The target is the bacterial stress protein UspA.

Target sequence: MGKVTINNILVPVDFSDPGVKALTYAAQMASLFDATVLMAYVIEPVPMPAEISMAAVYDPDIEDRALERLAMIGETHFTDCHRETPIILRGHAGTELVKCAQTQASDLIVLGTHGYTGLKHLLLGSTAEYVVRSAPCPVLTIRHDA

Starting binder: RRYRVDLEDDPEAGLLYVEIRDLDTGDADTFPLPFNGADIESLFLRDDDGDVYAVPLDADDFTFVFPLR

Structure prediction before any mutation:
């Protein structure tokens, strides 16, 4: 009978509407399994010519703002859940999330399927596809309302 | 390996049960999910052989799943 044990749930956050539904399901899963939630936000490099450097000027403000929003999300969605301090990652979203799941010993990843700024369908497909094929643990995808 | 997936809802408990049966051994695992079939898309699992399977959660009855390619 049920060999599935979930102690650590990784929840990638992109602050979109599908991401909010994924947060709701992650909280329900955490309650069901008495699991600990770890939120992660990935800052991806801007795909533009290197002669325009924007990363160094905005890094502290971007990270601080992301951490503040993640803290608010934790208070809103995971009030009654065990949770770890959210983590900020930098790089290719799929790669960093899979590496995070490995290093944090995640037992489940909960993903929203329609959530990246500006180019929603393009980036969401490649990140989700990479994670579902490469993750060291089960991945639950949450559909955006049609 | 091949698996048969059966979905059974339990509205009173607010759960959707996903039973995954290994067709070679007959062993089965049950994965309980909080109910909201309209929003849940898929559960992706890796078996002991390292193969990844996509388990559709909007099927009406049951389905057979094969390694993701």
């Amino acid at each position: 009978m049920g060999k599935v044990t979930i102690n650590n749930i990784l929840v990638p956050v992109d602050f979109s509407d599908p991401g909010v539904k994924a947060l709701t399901y992650a909280a329900q899963m955490a309650s069901l399994f008495d699991a600990t939630v770890l939120m992660a936000y990935v800052i991806e490099p801007v795909p533009m010519p290197a002669e325009i450097s924007m990363a160094a000027v905005y890094d502290p403000d971007i990270e601080d703002r992301a951490l503040e929003r993640l803290a608010m999300i934790g208070e809103t969605h995971f009030t009654d859940c065990h949770r770890e301090t959210p983590i900020i990652l930098r790089g290719h979203a799929g790669t960093e999330l899979v590496k995070c799941a490995q290093t944090q010993a995640s037992d489940l990843i909960v993903l929203g399927t329609h959530g990246y700024t500006g180019l929603k369908h393009l980036l969401l497909g490649s990140t989700a596809e990479y994670v579902v094929r490469s993750a060291p643990c089960p991945v639950l995808t949450i559909r955006h309302d049609a | 390996r091949r698996y048969r997936v059966d979905l059974e809802d339990d509205p009173e408990a607010g759960l959707l049960y996903v039973e995954i049966r290994d067709l070679d051994t007959g062993d089965a695992d049950t994965f309980p999910l909080p109910f909201n079939g309209a929003d849940i898309e898929s559960l992706f699992l890796r078996d002991d052989d390292g193969d990844v399977y996509a388990v559709p959660l909007d099927a009406d009855d049951f389905t057979f799943v094969f390694p993701l390619r």

Every structure and outcome here is a computer model's prediction, and none was measured in a lab.

## Design 1

Which way does predicted affinity move when we edit the binder's phenylalanine 44 to tryptophan and alanine 54 to glutamate?

Result: Upward. Trp44 keeps its backbone pairing with the target's Val139 and its packing on Val132, and trades Thr141 for Leu124 and Val139. The larger ring plausibly covers this hydrophobic patch better. Position 54 makes no steady contact, but neither edit is tested alone. This becomes the incumbent, the best design so far.

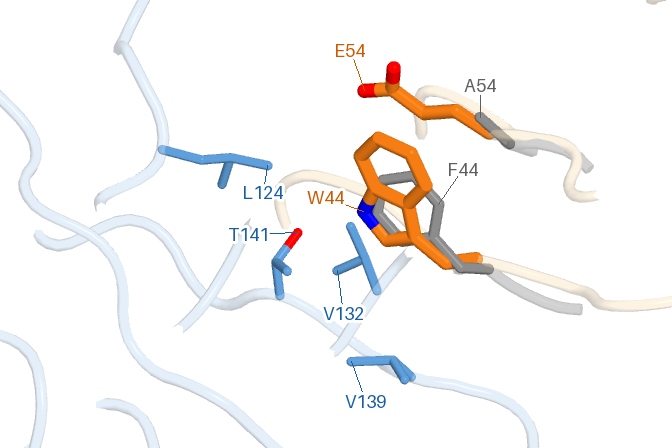
Phenylalanine 44 to tryptophan and alanine 54 to glutamate, with old side chains gray, new ones orange, and target Leu124, Val132, Val139 and Thr141 blue. In every panel, a dashed line is a polar contact in that particular model; the text counts only contacts that most of the models share.

## Design 2

Phenylalanine 31 to tryptophan: good idea or bad idea?

Result: Good idea; predicted affinity rises. In the incumbent, Phe31 packs only on the target's Val4. Trp31 also reaches Ile6, Leu108 and Pro138, probably burying more nonpolar surface. The edit stays.

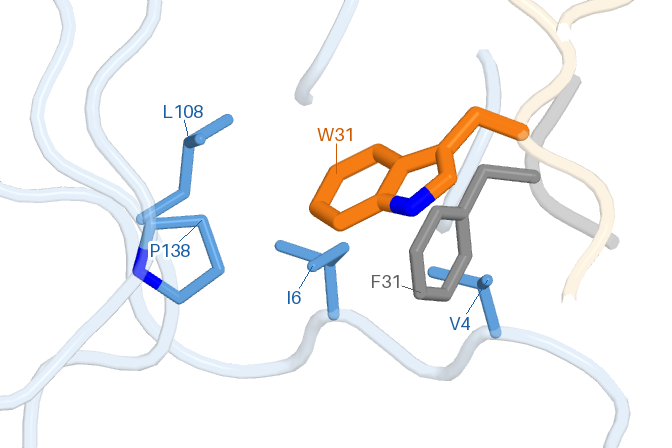
Phenylalanine 31 to tryptophan, with target Val4, Ile6, Leu108 and Pro138.

## Design 3

What's the verdict on proline 34 to threonine?

Result: Unfavorable, with much weaker predicted binding. Pro34 packs against the target's helix at Tyr25, Gln28, Met29 and Leu32, and its backbone hydrogen-bonds to Tyr25. With threonine, the binder has no reliable placement. Proline's compact, rigid ring may be what fits here.

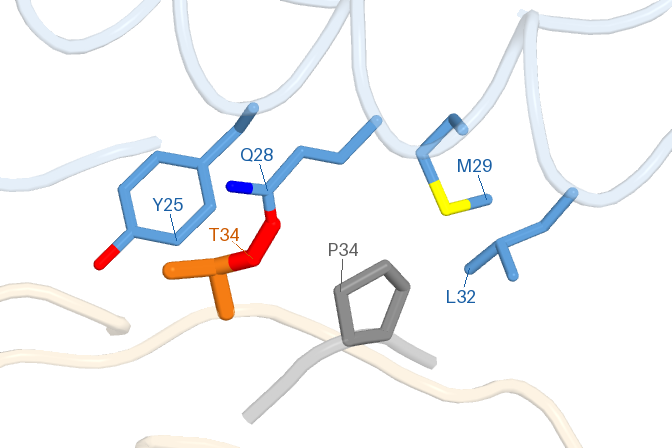
Proline 34 to threonine, with target Tyr25, Gln28, Met29 and Leu32.

## Design 4

Is leucine 33 to tyrosine a help, a hindrance, or neither?

Result: A major hindrance to modelled binding. Leu33 rests on the target's Met29, and with tyrosine the docking becomes uncertain. A bulkier ring with a polar tip probably suits this nonpolar spot poorly.

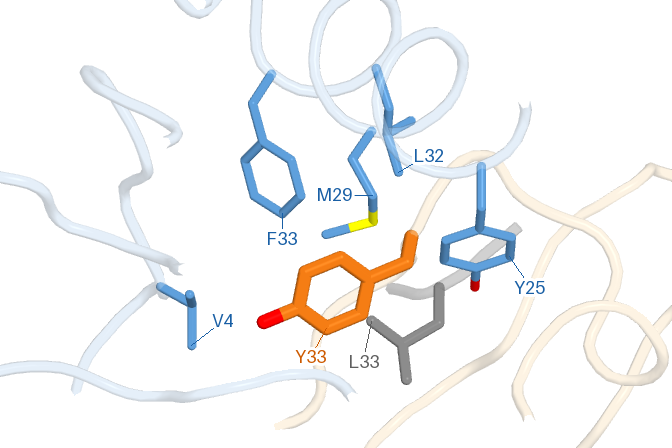
Leucine 33 to tyrosine, overlaid on the earlier pose, with target Tyr25, Met29, Leu32 and Phe33.

## Design 5

How would you describe the impact of arginine 46 to glutamate?

Result: Strongly negative, the prediction says. Arg46 hydrogen-bonds to the backbone of the target's Arg133. Glutamate cannot donate a bond to a backbone carbonyl and brings the opposite charge, which may explain why no dependable complex emerges.

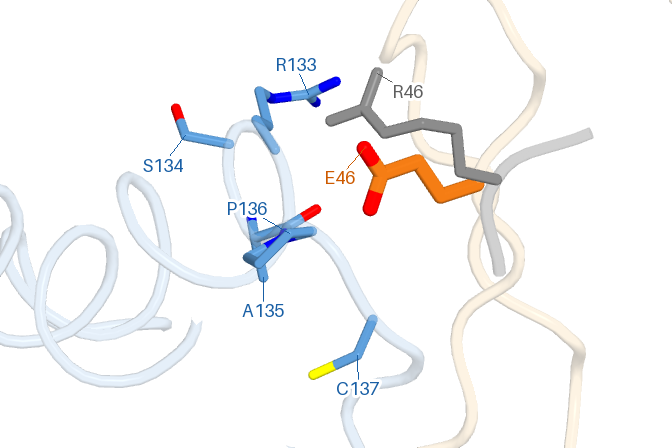
Arginine 46 to glutamate, overlaid on the earlier pose, with target Arg133, Ser134 and Ala135.

## Design 6

Where does affinity go with leucine 15 to phenylalanine, aspartate 29 to glutamate, leucine 43 to tyrosine and aspartate 58 to asparagine?

Result: Steeply downward, as computed. In the incumbent, Leu15 packs on the target's Leu32, Asp29 grazes Gly2 and Val4, Leu43 packs on Leu140, and Asp58 forms a salt bridge with Arg143. The variant cannot be placed with confidence. Crowding or the lost charge could be responsible; we cannot separate them.

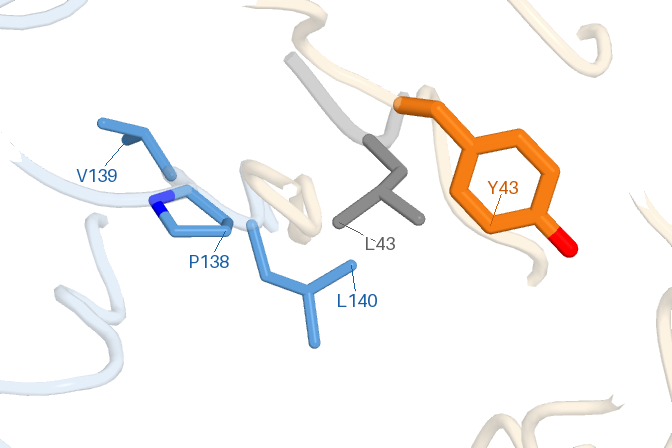
Leucine 43 to tyrosine, overlaid on the earlier pose, with target Pro138, Val139 and Leu140.

## Design 7

Alanine 28 to glutamine with proline 32 to isoleucine: good idea or bad?

Result: Bad idea; expected binding drops sharply. Ala28 pairs its backbone with the target's Gly2, and Pro32 packs on Leu32 and Phe33. After the edits, the binder shifts and neither position holds a steady contact. Either edit could have unsettled this strand.

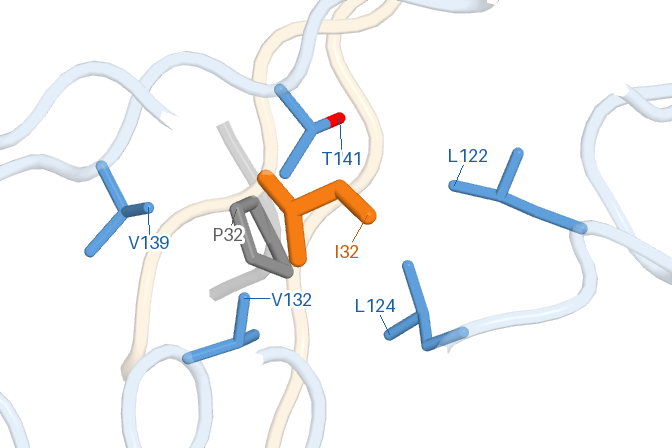
Proline 32 to isoleucine, the old binder overlaid on the new pose, with target Leu122, Leu124, Val132, Val139 and Thr141.

## Design 8

What's the verdict on leucine 33 to arginine?

Result: Unfavorable, with far weaker modelled binding. Leucine's packing on the target's Met29 gives way to an uncertain pose. Arginine, like tyrosine, is larger and more polar, so this site seems to prefer a modest hydrophobic side chain.

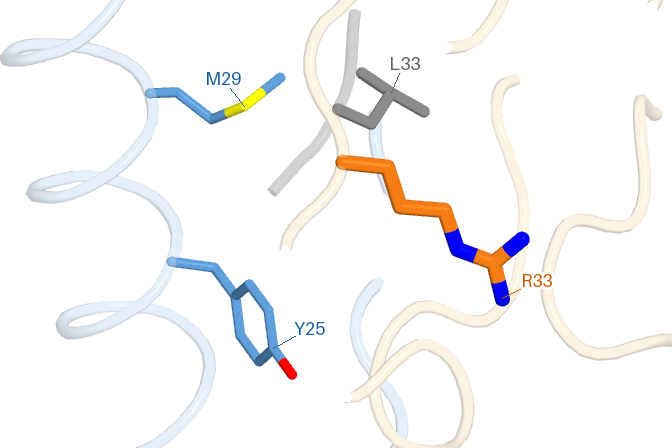
Leucine 33 to arginine, with target Tyr25 and Met29.

## Design 9

Do aspartate 39 to glutamate and leucine 57 to methionine help, hinder, or neither?

Result: Neither, really, in the prediction. Glu39 preserves aspartate's salt bridge to the target's Lys21 and backbone bond to Arg143. Met57 gives up only a glancing touch on Leu140. The chemistry changes little, and the incumbent stands.

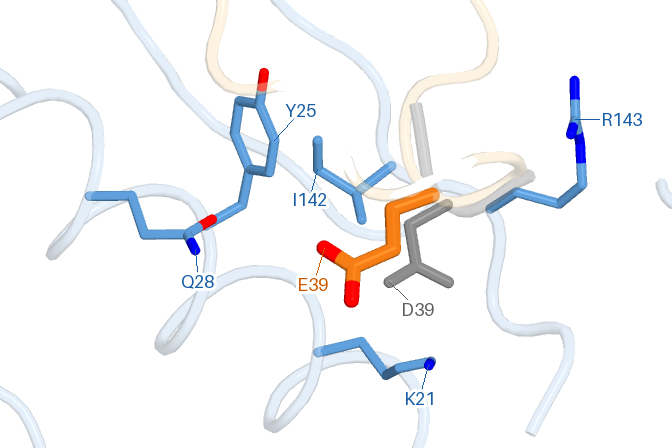
Aspartate 39 to glutamate, with target Lys21, Tyr25 and Arg143.

## Design 10

What is the impact of leucine 33 to methionine, proline 34 to phenylalanine, glutamate 41 to serine and serine 42 to lysine?

Result: Very negative, by the model's estimate. The binder loses any clear placement. Leu33 and Pro34 normally sit on the target's helix around Met29, while Glu41 and Ser42 pair with Thr141, and Glu41 also hydrogen-bonds to Thr113. With both regions altered, no single edit takes the blame.

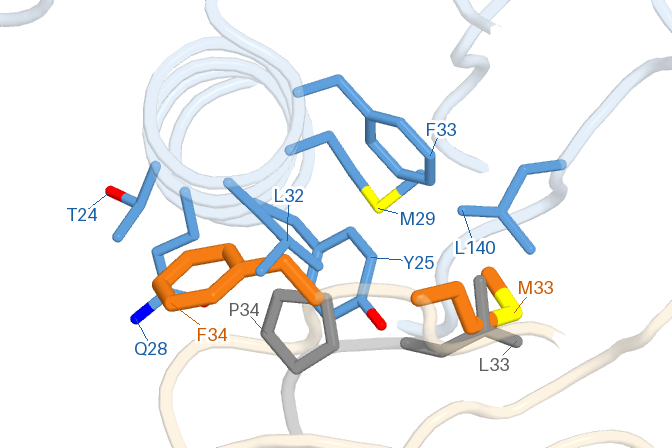
Proline 34 to phenylalanine and leucine 33 to methionine, overlaid on the earlier pose, with target Tyr25, Gln28, Met29, Leu32 and Leu140.

## Design 11

Which way does affinity move with proline 56 to threonine?

Result: Far downward, in the prediction. Neither residue steadily touches the target, although the binder's Glu41 loses a hydrogen bond to the target's Thr141. The contacts hardly explain such a drop; perhaps proline supports the binder's own fold.

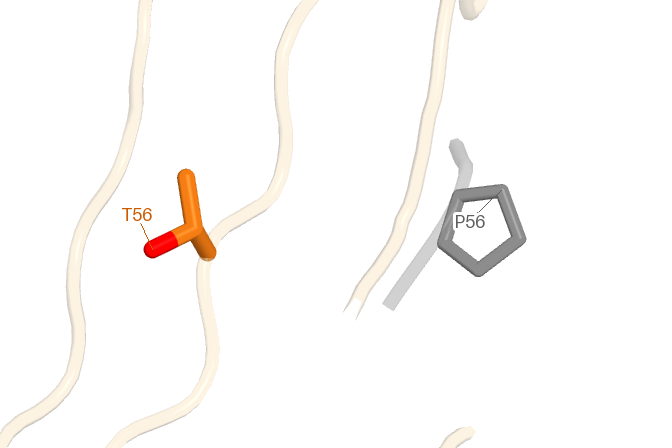
Proline 56 to threonine, the old binder overlaid on the new pose, with no target residue close enough to draw.

## Design 12

Is proline 34 to tyrosine a good idea or a bad one?

Result: A bad one; computed binding plunges. Proline's snug seat among the target's Tyr25, Gln28, Met29 and Leu32 is replaced by no credible pose. Small and large substitutes both fare poorly, suggesting that proline's particular shape matters.

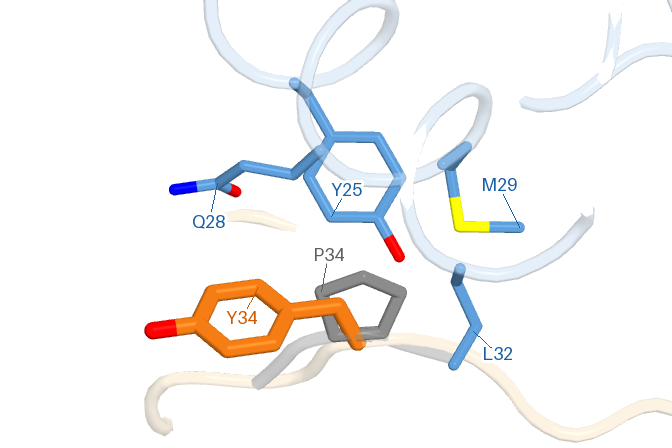
Proline 34 to tyrosine, with target Tyr25, Gln28, Met29 and Leu32.

## Design 13

And the verdict on alanine 28 to valine?

Result: Favorable, with stronger predicted binding. Both residues make the same backbone bond to the target's Gly2, so the contacts leave the gain unexplained. Valine favors strands and may steady this one. It joins the incumbent.

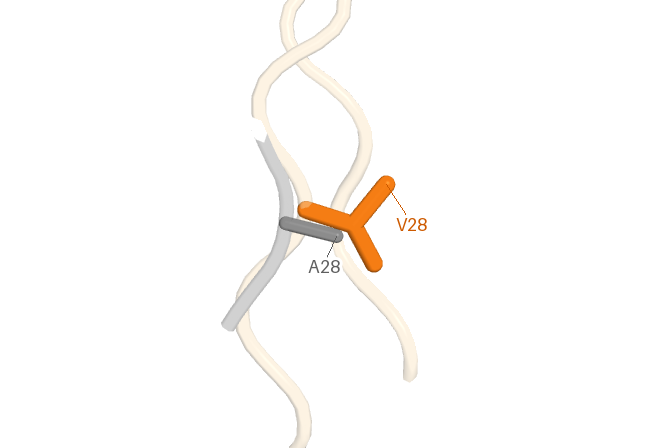
Alanine 28 to valine, with no target residue close enough to draw.

## Design 14

Phenylalanine 35 to histidine plus leucine 57 to phenylalanine: help, hindrance, or neither?

Result: A hindrance to expected binding. Position 35 has no steady target contact either way, and position 57 swaps a faint touch on the target's Leu140 for one on Arg143. The binder's Asn36 even gains a hydrogen bond to Gln28, so the contacts offer no clear cause.

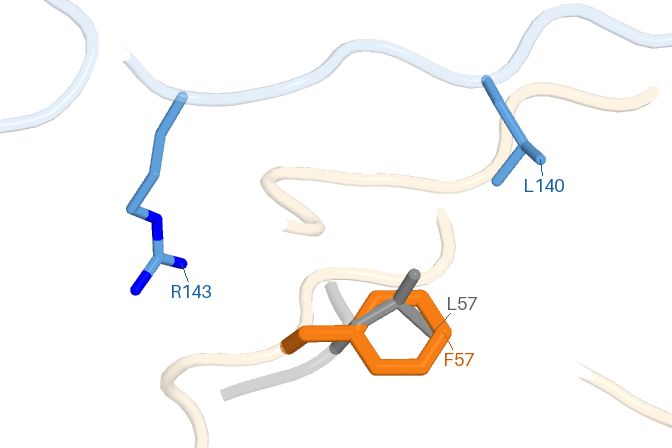
Leucine 57 to phenylalanine, with target Leu140 and Arg143.

## Design 15

How would you describe the impact of isoleucine 40 to proline and arginine 69 to proline?

Result: Positive, as modelled. Pro40 keeps isoleucine's packing on the target's Tyr25 and adds Leu140, which the binder's Leu33 now also reaches. Position 69 makes no steady contact before or after. Tighter hydrophobic packing may outweigh the hydrogen bonds lost from Asp39 to the target's Arg143 and from Glu41 to its Thr141. Both edits carry forward, their shares unknown.

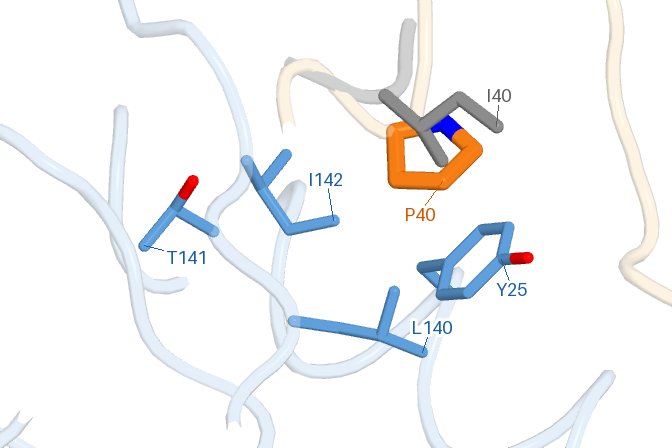
Isoleucine 40 to proline, with target Tyr25, Leu140, Thr141 and Ile142.

## Design 16

Where does affinity go with glutamate 19 to tryptophan and serine 42 to leucine?

Result: Sharply downward, the model predicts. Trp19 turns a light touch on the target's Met1 into packing, but Leu42 retains only part of serine's hydrogen bonding to Thr141. Despite some new contacts elsewhere, Asp39 loses the target's Lys21 and Pro40 loses its Leu140. Leucine may disturb the strand pairing, though it is not tested alone.

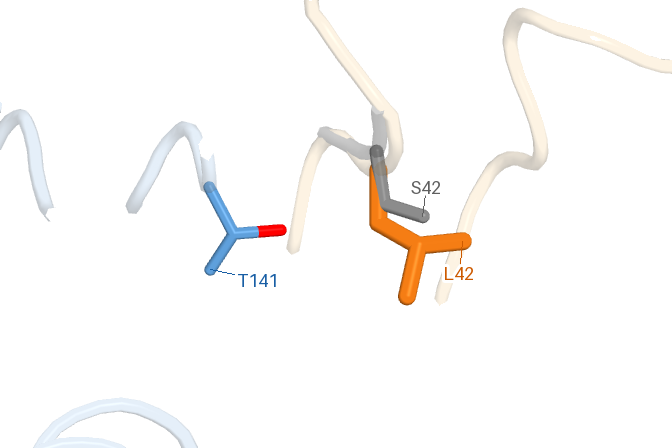
Serine 42 to leucine, with target Thr141.

## Design 17

Alanine 38 to isoleucine: good idea or bad?

Result: Neither, really; predicted binding holds steady. Ala38's backbone bond to the target's Arg143 gives way to packing on Lys21, Thr24 and Tyr25, while the binder's Asp39 loses its salt bridge to Lys21. Gains and losses seem to cancel, and the incumbent stands.

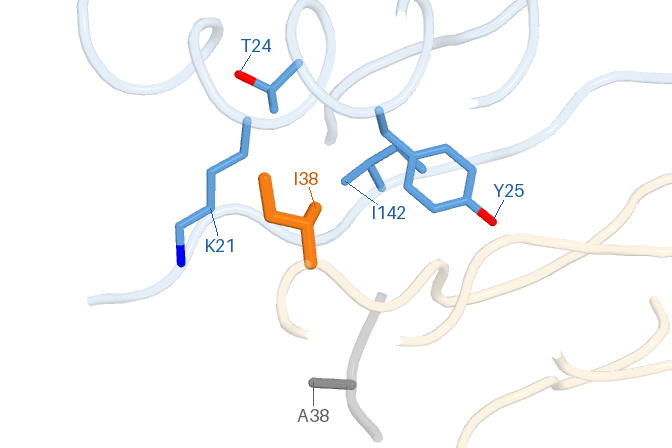
Alanine 38 to isoleucine, the old binder overlaid on the new pose, with target Lys21, Thr24, Tyr25 and Ile142.

## Design 18

What's the verdict on aspartate 29 to glutamate with leucine 43 to tyrosine?

Result: Unfavorable, with much weaker computed binding and no trustworthy pose. This pair from design 6 is damaging even without the other edits. Asp29 only brushes the target's Gly2 and Val4, whereas Leu43 packs on Leu140, so crowding by tyrosine is the likelier, though unproven, cause.

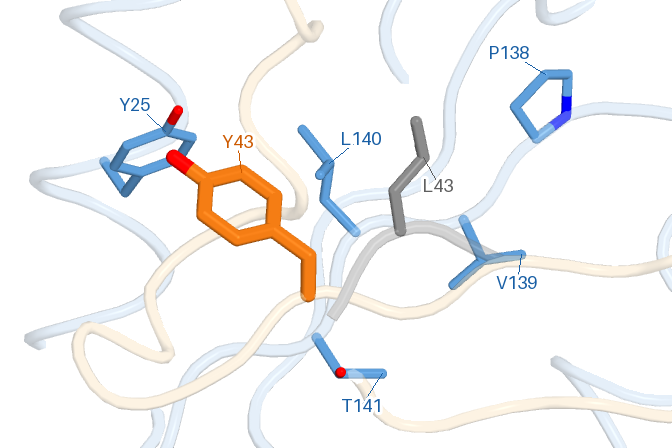
Leucine 43 to tyrosine, overlaid on the earlier pose, with target Tyr25, Pro138, Val139, Leu140 and Thr141.

## Design 19

Do threonine 30 to leucine, alanine 38 to isoleucine, leucine 45 to isoleucine and valine 55 to isoleucine help, hinder, or neither?

Result: They help predicted binding, and all are kept. Leu30 retains threonine's backbone bonds to the target's Gly2 and Val4 and adds packing on Met1, while Asp29 and Pro32 settle onto the target's Val4 and Lys3. Ile38 repeats the trade from design 17, Ile45 stays on the target's Pro138, and position 55 still lacks steady contact. Better coverage of the target's N-terminus is a plausible reason, but no variant isolates it.

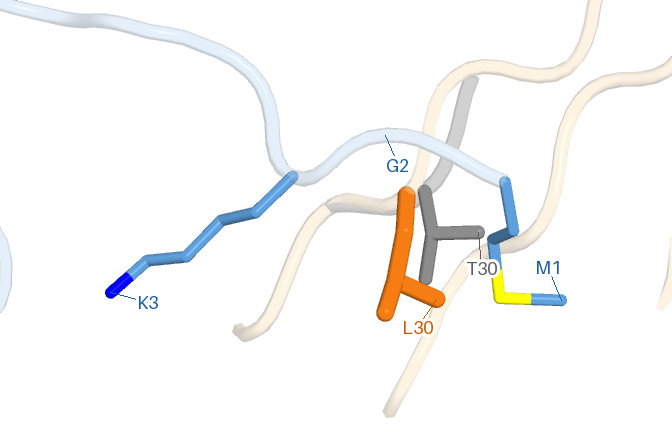
Threonine 30 to leucine, with target Met1, Gly2 and Lys3.

## What the target wants

Design 19 is the best overall, with a confidently modelled interface and far better predicted binding than the start.

Final binder: RRYRVDLEDDPEAGLLYVEIRDLDTGDVDLWPLPFNGIDPESLWIRDDDGDVYEIPLDADDFTFVFPLP

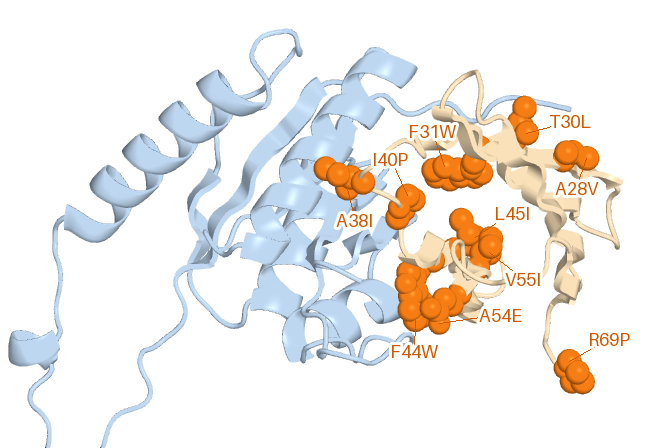
The final complex, with the target pale blue, the binder pale orange, and side chains that differ from the start as orange spheres.

The predictions favor two binder strands pairing with the target's backbone: Val28 and Leu30 along its Gly2 and Val4, and Glu41 through Trp44 along its Val139 and Thr141. They favor large aromatics at binder positions 31 and 44, covering the target's hydrophobic patches around Ile6 and Val132. Between these, they favor compact nonpolar residues: Pro32, Leu33 and Pro34 against the target's helix, and Pro40 and Leu43 on its Leu140. Position 46 appears to need a hydrogen-bond donor such as arginine for the backbone of the target's Arg133.

They disfavor larger, more polar residues at binder position 33, replacing Pro34, an acid at 46, and replacing Pro56 despite its lack of steady target contact. Bulky residues at 42 and 43 also look risky, though that evidence comes only from combined edits.